Engineer: Which surface does the binder cover? It is a nanobody, and its target is a DNA transformation protein from Parasphingorhabdus, possibly just one domain of it.

The target sequence: MPVSAEYKEFLQELFEPLGRIKTKSMFGVDGVFMKLPDGDLMFGLIADETLYLKVDDTTRADFEAEDKRPFVYESKNGKQDVASYYELPEALYDEPDVFSDWARKAFDVALRAKKPKKKRKNKS

The starting nanobody: EVQLVESGGGLVQAGGSLRLFCAASGFTVSSSFMAWLRQAPGKRREWVALIYADGATFYADSVKDRFTISRDNAKNTVSLQMNSLKPEDTAIYFCARIDGVTEPLWGQGTQVTVSS

The two are predicted to dock like this:
Amino acid sequence: MPVSAEYKEFLQELFEPLGRIKTKSMFGVDGVFMKLPDGDLMFGLIADETLYLKVDDTTRADFEAEDKRPFVYESKNGKQDVASYYELPEALYDEPDVFSDWARKAFDVALRAKKPKKKRKNKS
Amino acid sequence: EVQLVESGGGLVQAGGSLRLFCAASGFTVSSSFMAWLRQAPGKRREWVALIYADGATFYADSVKDRFTISRDNAKNTVSLQMNSLKPEDTAIYFCARIDGVTEPLWGQGTQVTVSS
Repeated sequence: MPVSAEYKEFLQELFEPLGRIKTKSMFGVDGVFMKLPDGDLMFGLIADETLYLKVDDTTRADFEAEDKRPFVYESKNGKQDVASYYELPEALYDEPDVFSDWARKAFDVALRAKKPKKKRKNKS
Repeated sequence: EVQLVESGGGLVQAGGSLRLFCAASGFTVSSSFMAWLRQAPGKRREWVALIYADGATFYADSVKDRFTISRDNAKNTVSLQMNSLKPEDTAIYFCARIDGVTEPLWGQGTQVTVSS
């Protein structure tokens, strides 16, 4: 289902301490991005008005301590776990300072995971 | 018009220090998500340091504890203090504004060369 404009606006307010976010529709979800000089960086996703944040081994335990699980994607091969995105604990929607800490860590995780792109010769 | 201009680069011996500056015009840096990036010869551009809109900072592992990003709201500048410089820090350094809504803005860059 499309993410409501109201939810997107709410998330923009919640993300304000980091900066303004961009959302883009993808395969039945919306990705949460920042634009970098060398391309957009996804660090979150939204499904069914639920925010998921990028995780790695440095942050996963925080989510698991709140009994949160990876985002599950339905594919032709059955359900697929997206192990790098975990559901935001519901309490954090009401705790802006704690939300900001988790959101910054998610962006930092995404930035560290960004693979170097090979330099391509562009026109002129 | 909206513009970023980097300065402060130069030649320095390993172990030395430099301070880079990024002057912004057409917008204010005081609550902007800003970054420094660098590109070494023959290498892809890599991020170096971030300063979030609220002032929190983050650094690439390779520069952590040696570099410091900061904003000077009165001068509308972002700076990068670089200490304990290594030859591996040799690169063109770029200042950037990060934003989800508008296209990213970056400057022409300033060359830093660290000799052994």

Analyst: It covers one face of a target helix, from Arg104 to Leu111, the helix end and loop from Pro17 to Arg20, and the strand and loop from Met34 to Pro37. The nanobody's CDR2 lies against the helices, while CDR3 meets Arg20 and the strand. Numbering is sequential along each chain, not by an antibody scheme. All the structures here are modeled, so every effect on binding is a prediction rather than a measurement.

Engineer: What does F33L do in CDR1?

Analyst: It is predicted to weaken binding. The binder's Phe33 rests against target Met34 and Phe107, whereas leucine only grazes target Leu18. Binder Ala53 also loses its backbone hydrogen bond to that leucine. The smaller side chain probably leaves the hydrophobic patch less well covered.

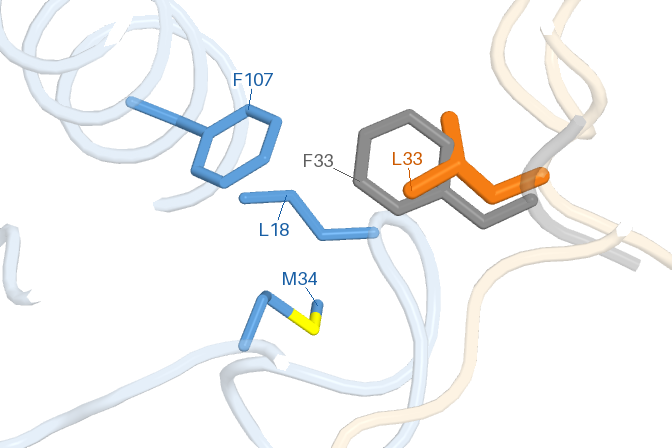
F33L beside target Leu18, Met34 and Phe107, with the old side chain gray, the new one orange and target residues blue. The close-ups each come from a single predicted structure, whose polar contacts are dashed; the text follows the consensus of the predictions, so the two can differ.

Engineer: And F33Y?

Analyst: That is expected to hurt badly, and the mutant has no reliable placement on the target. Tyrosine adds only a hydroxyl, which may be hard to accommodate near target Met34 and Phe107, but that is a guess from the starting structure.

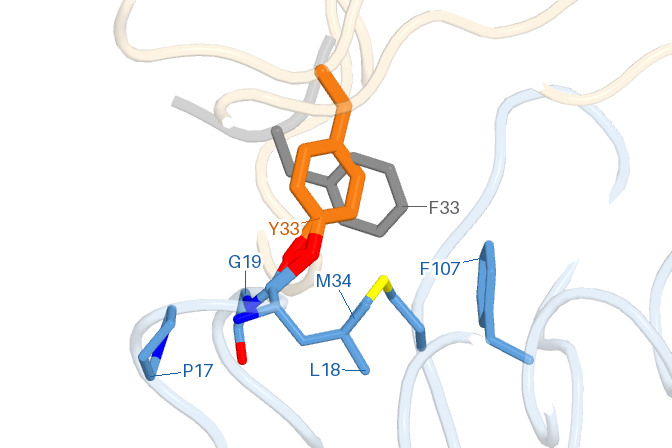
F33Y with target Leu18, Met34 and Phe107.

Engineer: What about L50V in CDR2?

Analyst: The prediction is a less stable complex. Binder Leu50 touches both Phe107 and Leu111 on the target helix. Valine keeps only Leu111, apparently being too short to span the pair.

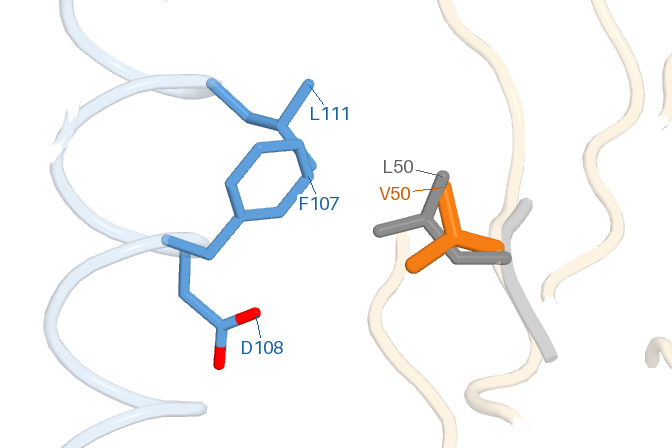
L50V near target Phe107, Asp108 and Leu111.

Engineer: How does F33W/D54L/F58V fare?

Analyst: It is predicted to weaken binding greatly, with no trustworthy arrangement of the two proteins. It enlarges the binder's ring at 33, removes the Asp54 charge that pairs with target Arg104, and shrinks the side chain lying on target Asp108. I can't separate those effects.

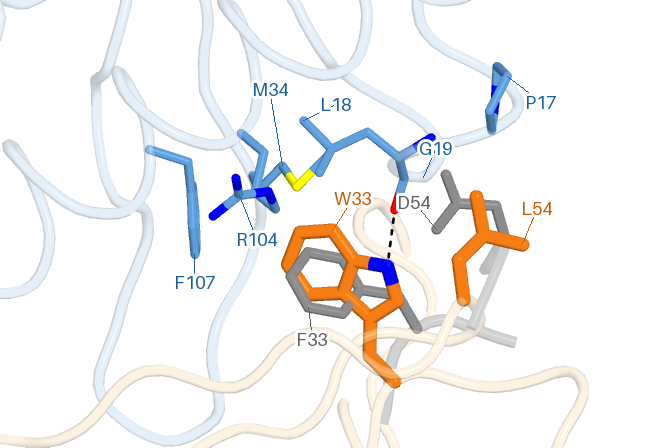
The F33W and D54L substitutions with target Pro17, Met34, Arg104 and Phe107.

Engineer: And F33L/A53R/F58L?

Analyst: This combination is predicted to strengthen binding, and it becomes the running best. Binder Ala53 offered backbone hydrogen bonds to target Pro17 and Leu18. Arginine keeps the one to Pro17, lies along target Glu16, Leu18 and Gly19, and forms a salt bridge with Glu16. Binder Leu58 still rests on target Asp108, while Leu33 makes only faint contacts. Elsewhere, binder Leu50 loses target Leu111, and binder Tyr52 loses its hydrogen bond to Asp108. F33L alone was unfavorable, so the other substitutions probably supply the gain, though this mutant can't apportion it.

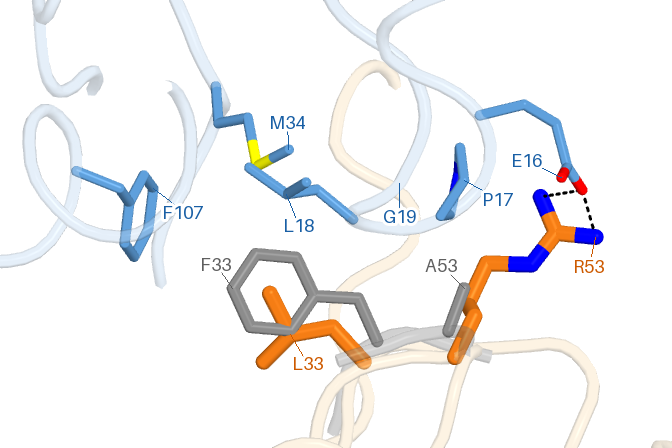
A53R and F33L with target Glu16, Pro17, Leu18, Met34 and Phe107.

Engineer: On that background, what does Y52F do?

Analyst: It is expected to help, and it joins the running best. Either ring sits against target Leu18, Arg104 and Phe107. The tyrosine had already lost its hydrogen bond to target Asp108, so removing the hydroxyl may spare the cost of burying a poorly satisfied polar group. Binder Leu37 and Glu103 also gain packing against target Pro37 and Lys35, respectively.

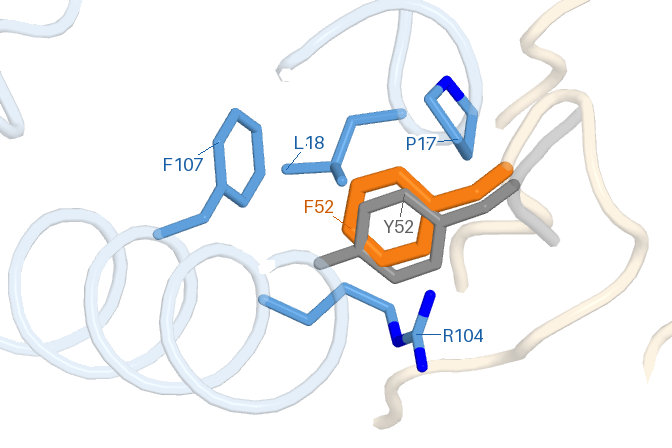
Y52F among target Pro17, Leu18, Arg104 and Phe107.

Engineer: And F52M at the same position?

Analyst: Methionine is predicted to destabilize the complex. It reaches the same three target residues, while binder Arg53 loses its packing on target Leu18 and binder Leu58 gains target Arg104. Those contacts hardly explain the decline, but a flat, rigid ring may fit here better than a flexible chain.

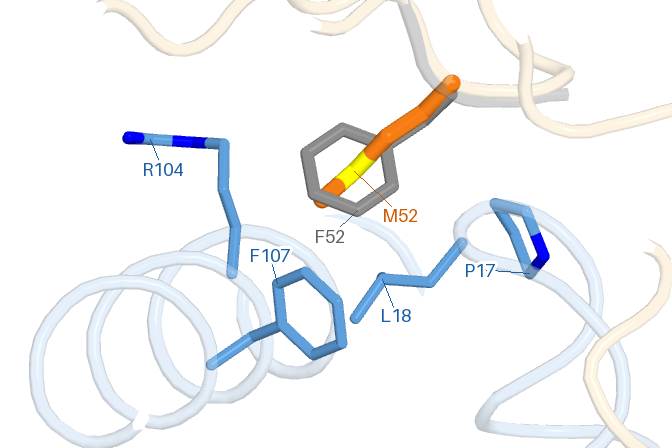
F52M with target Leu18, Arg104 and Phe107.

Engineer: What happens with D54M?

Analyst: Predicted binding is essentially unchanged, so Asp54 stays. Methionine gives up the salt bridge to target Arg104 but keeps the backbone hydrogen bond and packing with target Pro17. It adds contact with target Leu18, and binder Leu58 picks up Arg104. Nonpolar contact seems to offset the lost charge pair.

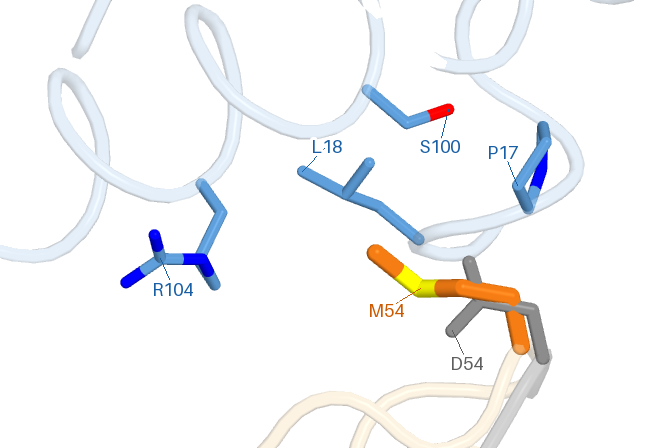
D54M near target Pro17, Leu18 and Arg104.

Engineer: What about D54F/E103W/P104A?

Analyst: A large loss of stability is predicted, and the binder's position becomes uncertain. The substitutions remove binder Asp54's salt bridge to target Arg104, binder Glu103's to target Lys35, and the proline ring lying along target Lys35, Leu36 and Pro37. Any of them could contribute.

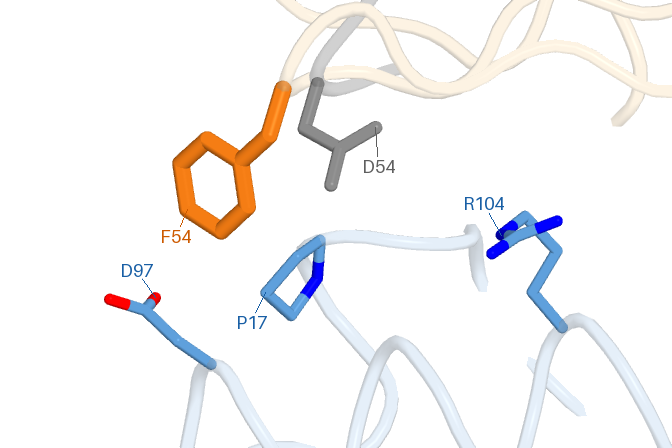
The D54F substitution with target Pro17, Asp97 and Arg104.

Engineer: And A96I, at the base of CDR3?

Analyst: Isoleucine is predicted to stabilize the complex and is carried forward. The binder's alanine scarcely reaches target Pro37, whereas isoleucine sits against its ring. Binder Leu37, Pro104 and Trp106 also surround that proline, so the larger side chain plausibly fills out a hydrophobic cradle.

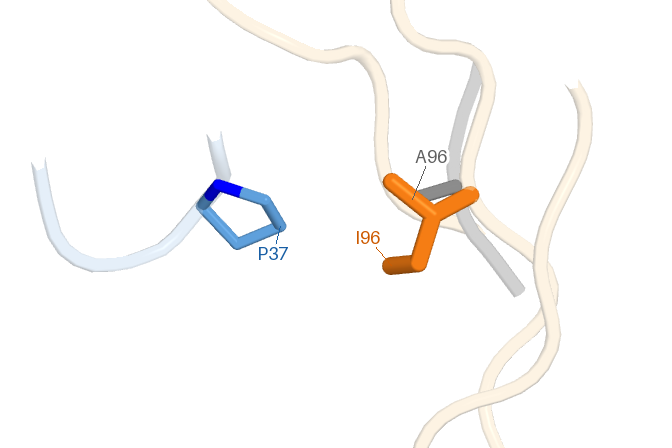
A96I beside target Pro37.

Engineer: What does L58F do, restoring the starting residue?

Analyst: It is expected to hurt. Binder Leu58 rests on target Asp108, and phenylalanine extends that contact to target Leu111 and Arg112, while binder Trp47 gains target Asp38. The added contacts don't explain the loss. Still, this isolates position 58 and shows that leucine is favored in this background, even though it touches less.

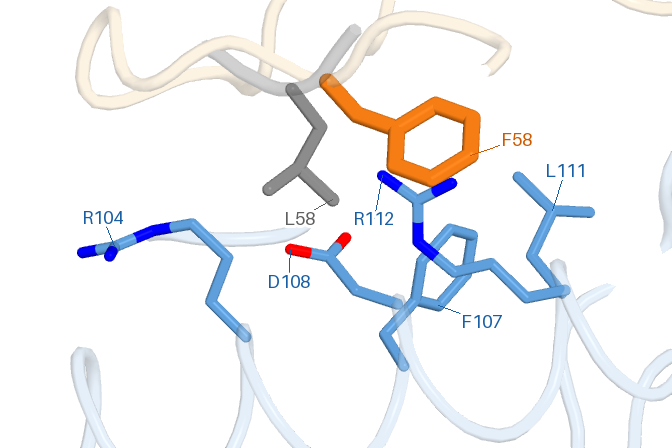
L58F along target Asp108, Leu111 and Arg112.

Engineer: How about F52I/L58E/P104E?

Analyst: Binding is predicted to weaken sharply, and no dependable complex emerges. The binder loses its aromatic ring at 52, gains a negative charge where it faced target Asp108, and trades the proline by target Leu36 and Pro37 for another acid. Each is a plausible liability, but none is isolated.

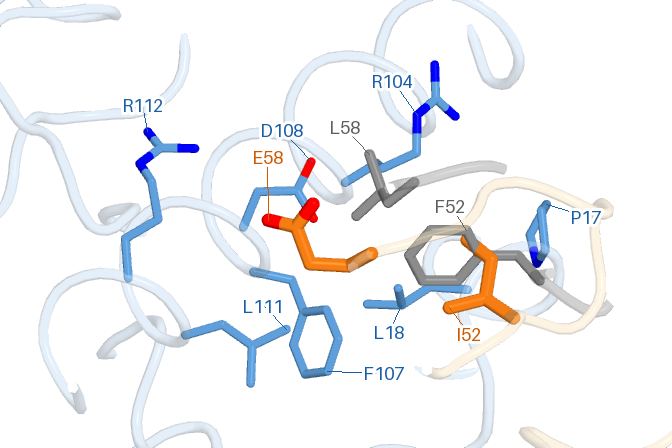
F52I and L58E with target Leu18, Arg104, Phe107 and Asp108.

Engineer: And D54W/L58H/T102Q?

Analyst: Together they are predicted to destabilize the complex considerably. Binder Trp54 spreads over target Pro17, Leu18, Ser100 and Arg104, but lacks aspartate's salt bridge and backbone hydrogen bond. Binder His58 hydrogen bonds to target Asp108 and touches target Leu111, while Gln102, like the threonine, only brushes the target. Binder Arg53 and Ala56 lose their packing on target Leu18 and Arg104, respectively, and binder Asp61 loses a salt bridge to target Arg112. The bulkier groups may unsettle CDR2, though no single one can be blamed.

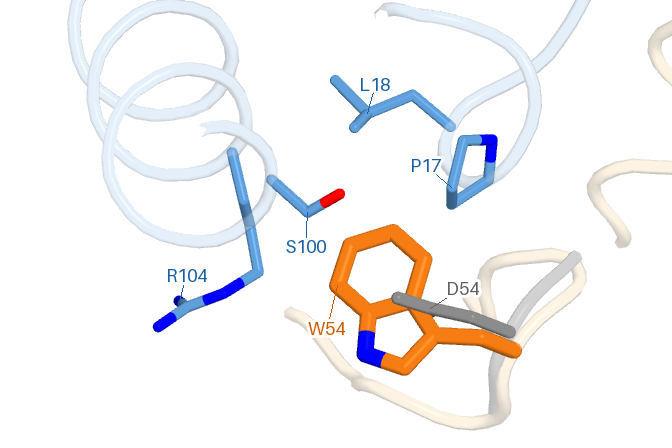
The D54W substitution with target Pro17, Leu18, Ser100 and Arg104.

Engineer: What comes of D54K/G100M/T102Q?

Analyst: This mutant is expected to hurt binding severely, and its placement is too doubtful to read contacts from. Lysine puts a positive charge where the binder paired with target Arg104. Methionine adds bulk at binder Gly100, whose backbone hydrogen bonds to target Lys35. Repulsion and crowding are both possible, and the glutamine's share is unknown.

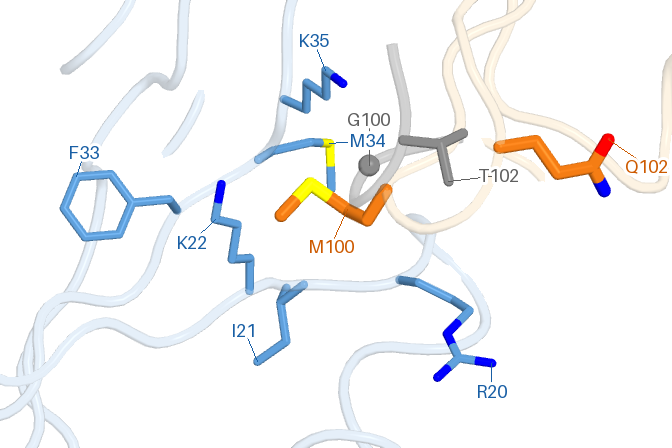
G100M and T102Q near target Arg20, Met34 and Lys35.

Engineer: What about L58P?

Analyst: Proline is predicted to weaken binding by a wide margin. It nearly loses the contact leucine made with target Asp108, although binder Arg53 gains packing on target Pro17. Proline also lacks a backbone amide hydrogen and restricts the chain, so it may disturb the nanobody's strand here.

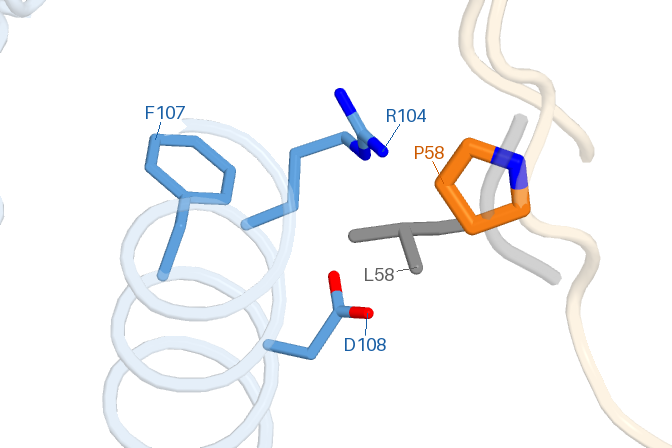
L58P with target Arg104, Phe107 and Asp108.

Engineer: And D99E in CDR3?

Analyst: It is expected to make little difference, and the running best keeps Asp99. Both acids lie against target Arg20 and form a salt bridge with it. Glutamate adds a backbone hydrogen bond to that arginine without a clear benefit, which suggests either length serves.

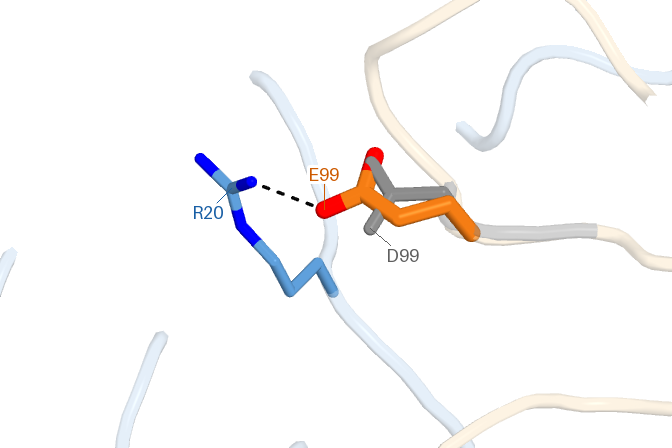
D99E beside target Arg20.

Engineer: What does L33V do?

Analyst: The complex is predicted to be about as stable as before, so leucine remains. Binder Leu33 only skims target Leu18, Met34 and Phe107, whereas valine settles against Met34. Binder Ile98 also gains Met34, binder Leu58 gains Phe107, and binder Arg53 adds a backbone hydrogen bond to Leu18. These shifts bring no clear net advantage.

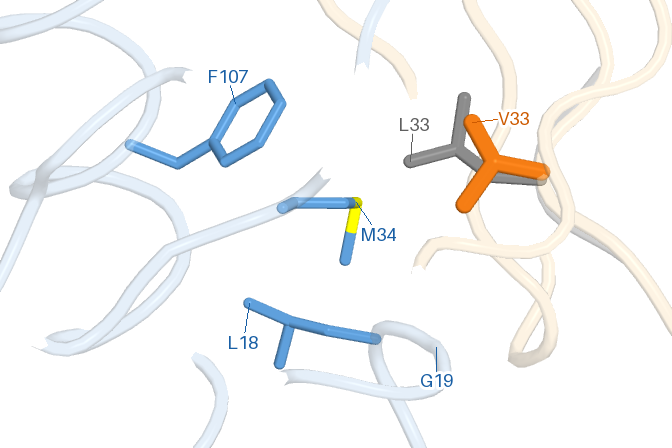
L33V with target Leu18, Met34 and Phe107.

Engineer: And A56G in CDR2?

Analyst: No real change in binding is expected, and alanine is retained. The binder's Ala56 methyl rests on target Arg104, which glycine hardly touches. Binder Leu58 moves into contact with that arginine, perhaps compensating.

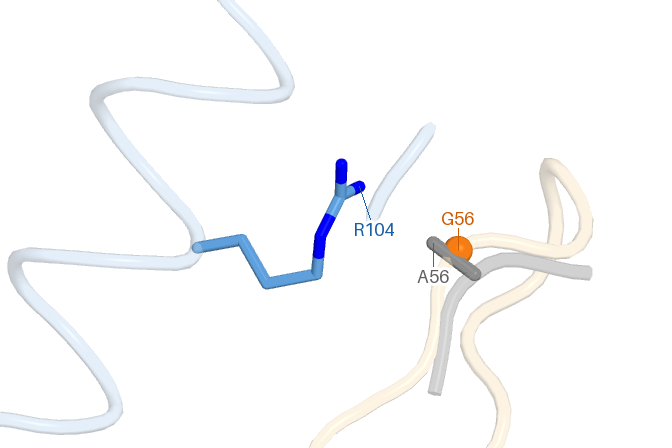
A56G next to target Arg104.

Engineer: Which design comes out best overall?

Analyst: The one carrying F33L/Y52F/A53R/F58L/A96I. It is predicted to bind much more strongly than the starting nanobody, and its interface is modeled with confidence.

Its sequence: EVQLVESGGGLVQAGGSLRLFCAASGFTVSSSLMAWLRQAPGKRREWVALIFRDGATLYADSVKDRFTISRDNAKNTVSLQMNSLKPEDTAIYFCIRIDGVTEPLWGQGTQVTVSS

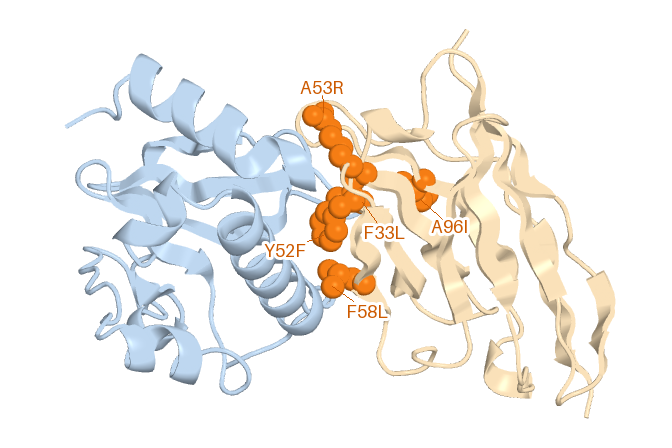
The whole final complex, with the target pale blue, the binder pale orange and the side chains that differ from the start as orange spheres.

Engineer: So what does this target want from a binder?

Analyst: The predictions favor well-fitted nonpolar side chains with complementary charges around them. Binder position 52 prefers phenylalanine to tyrosine or methionine against target Leu18, Arg104 and Phe107. Position 58 prefers leucine beside target Asp108, and 50 does better with leucine than valine in the starting background. Around target Pro37, isoleucine at 96 improves on alanine, alongside binder Leu37, Ile98, Pro104 and Trp106.

For charge, the favored design pairs binder Arg53 with target Glu16, though that substitution is never assessed alone. Binder Asp54, Asp61, Asp99 and Glu103 meet target Arg104, Arg112, Arg20 and Lys35, respectively. There is some latitude, since methionine serves at 54, glutamate at 99 and glycine at 56. At 33, phenylalanine beats leucine in the starting background, and valine matches leucine in the final one.

The predictions argue against tyrosine at 33 and against proline or phenylalanine at 58. Less certainly, because the evidence comes from combined substitutions, they discourage aromatic bulk at 54, like charges facing target Arg104 or Asp108, and replacing binder Gly100 or Pro104. They also warn against choosing a side chain merely because it touches more of the target.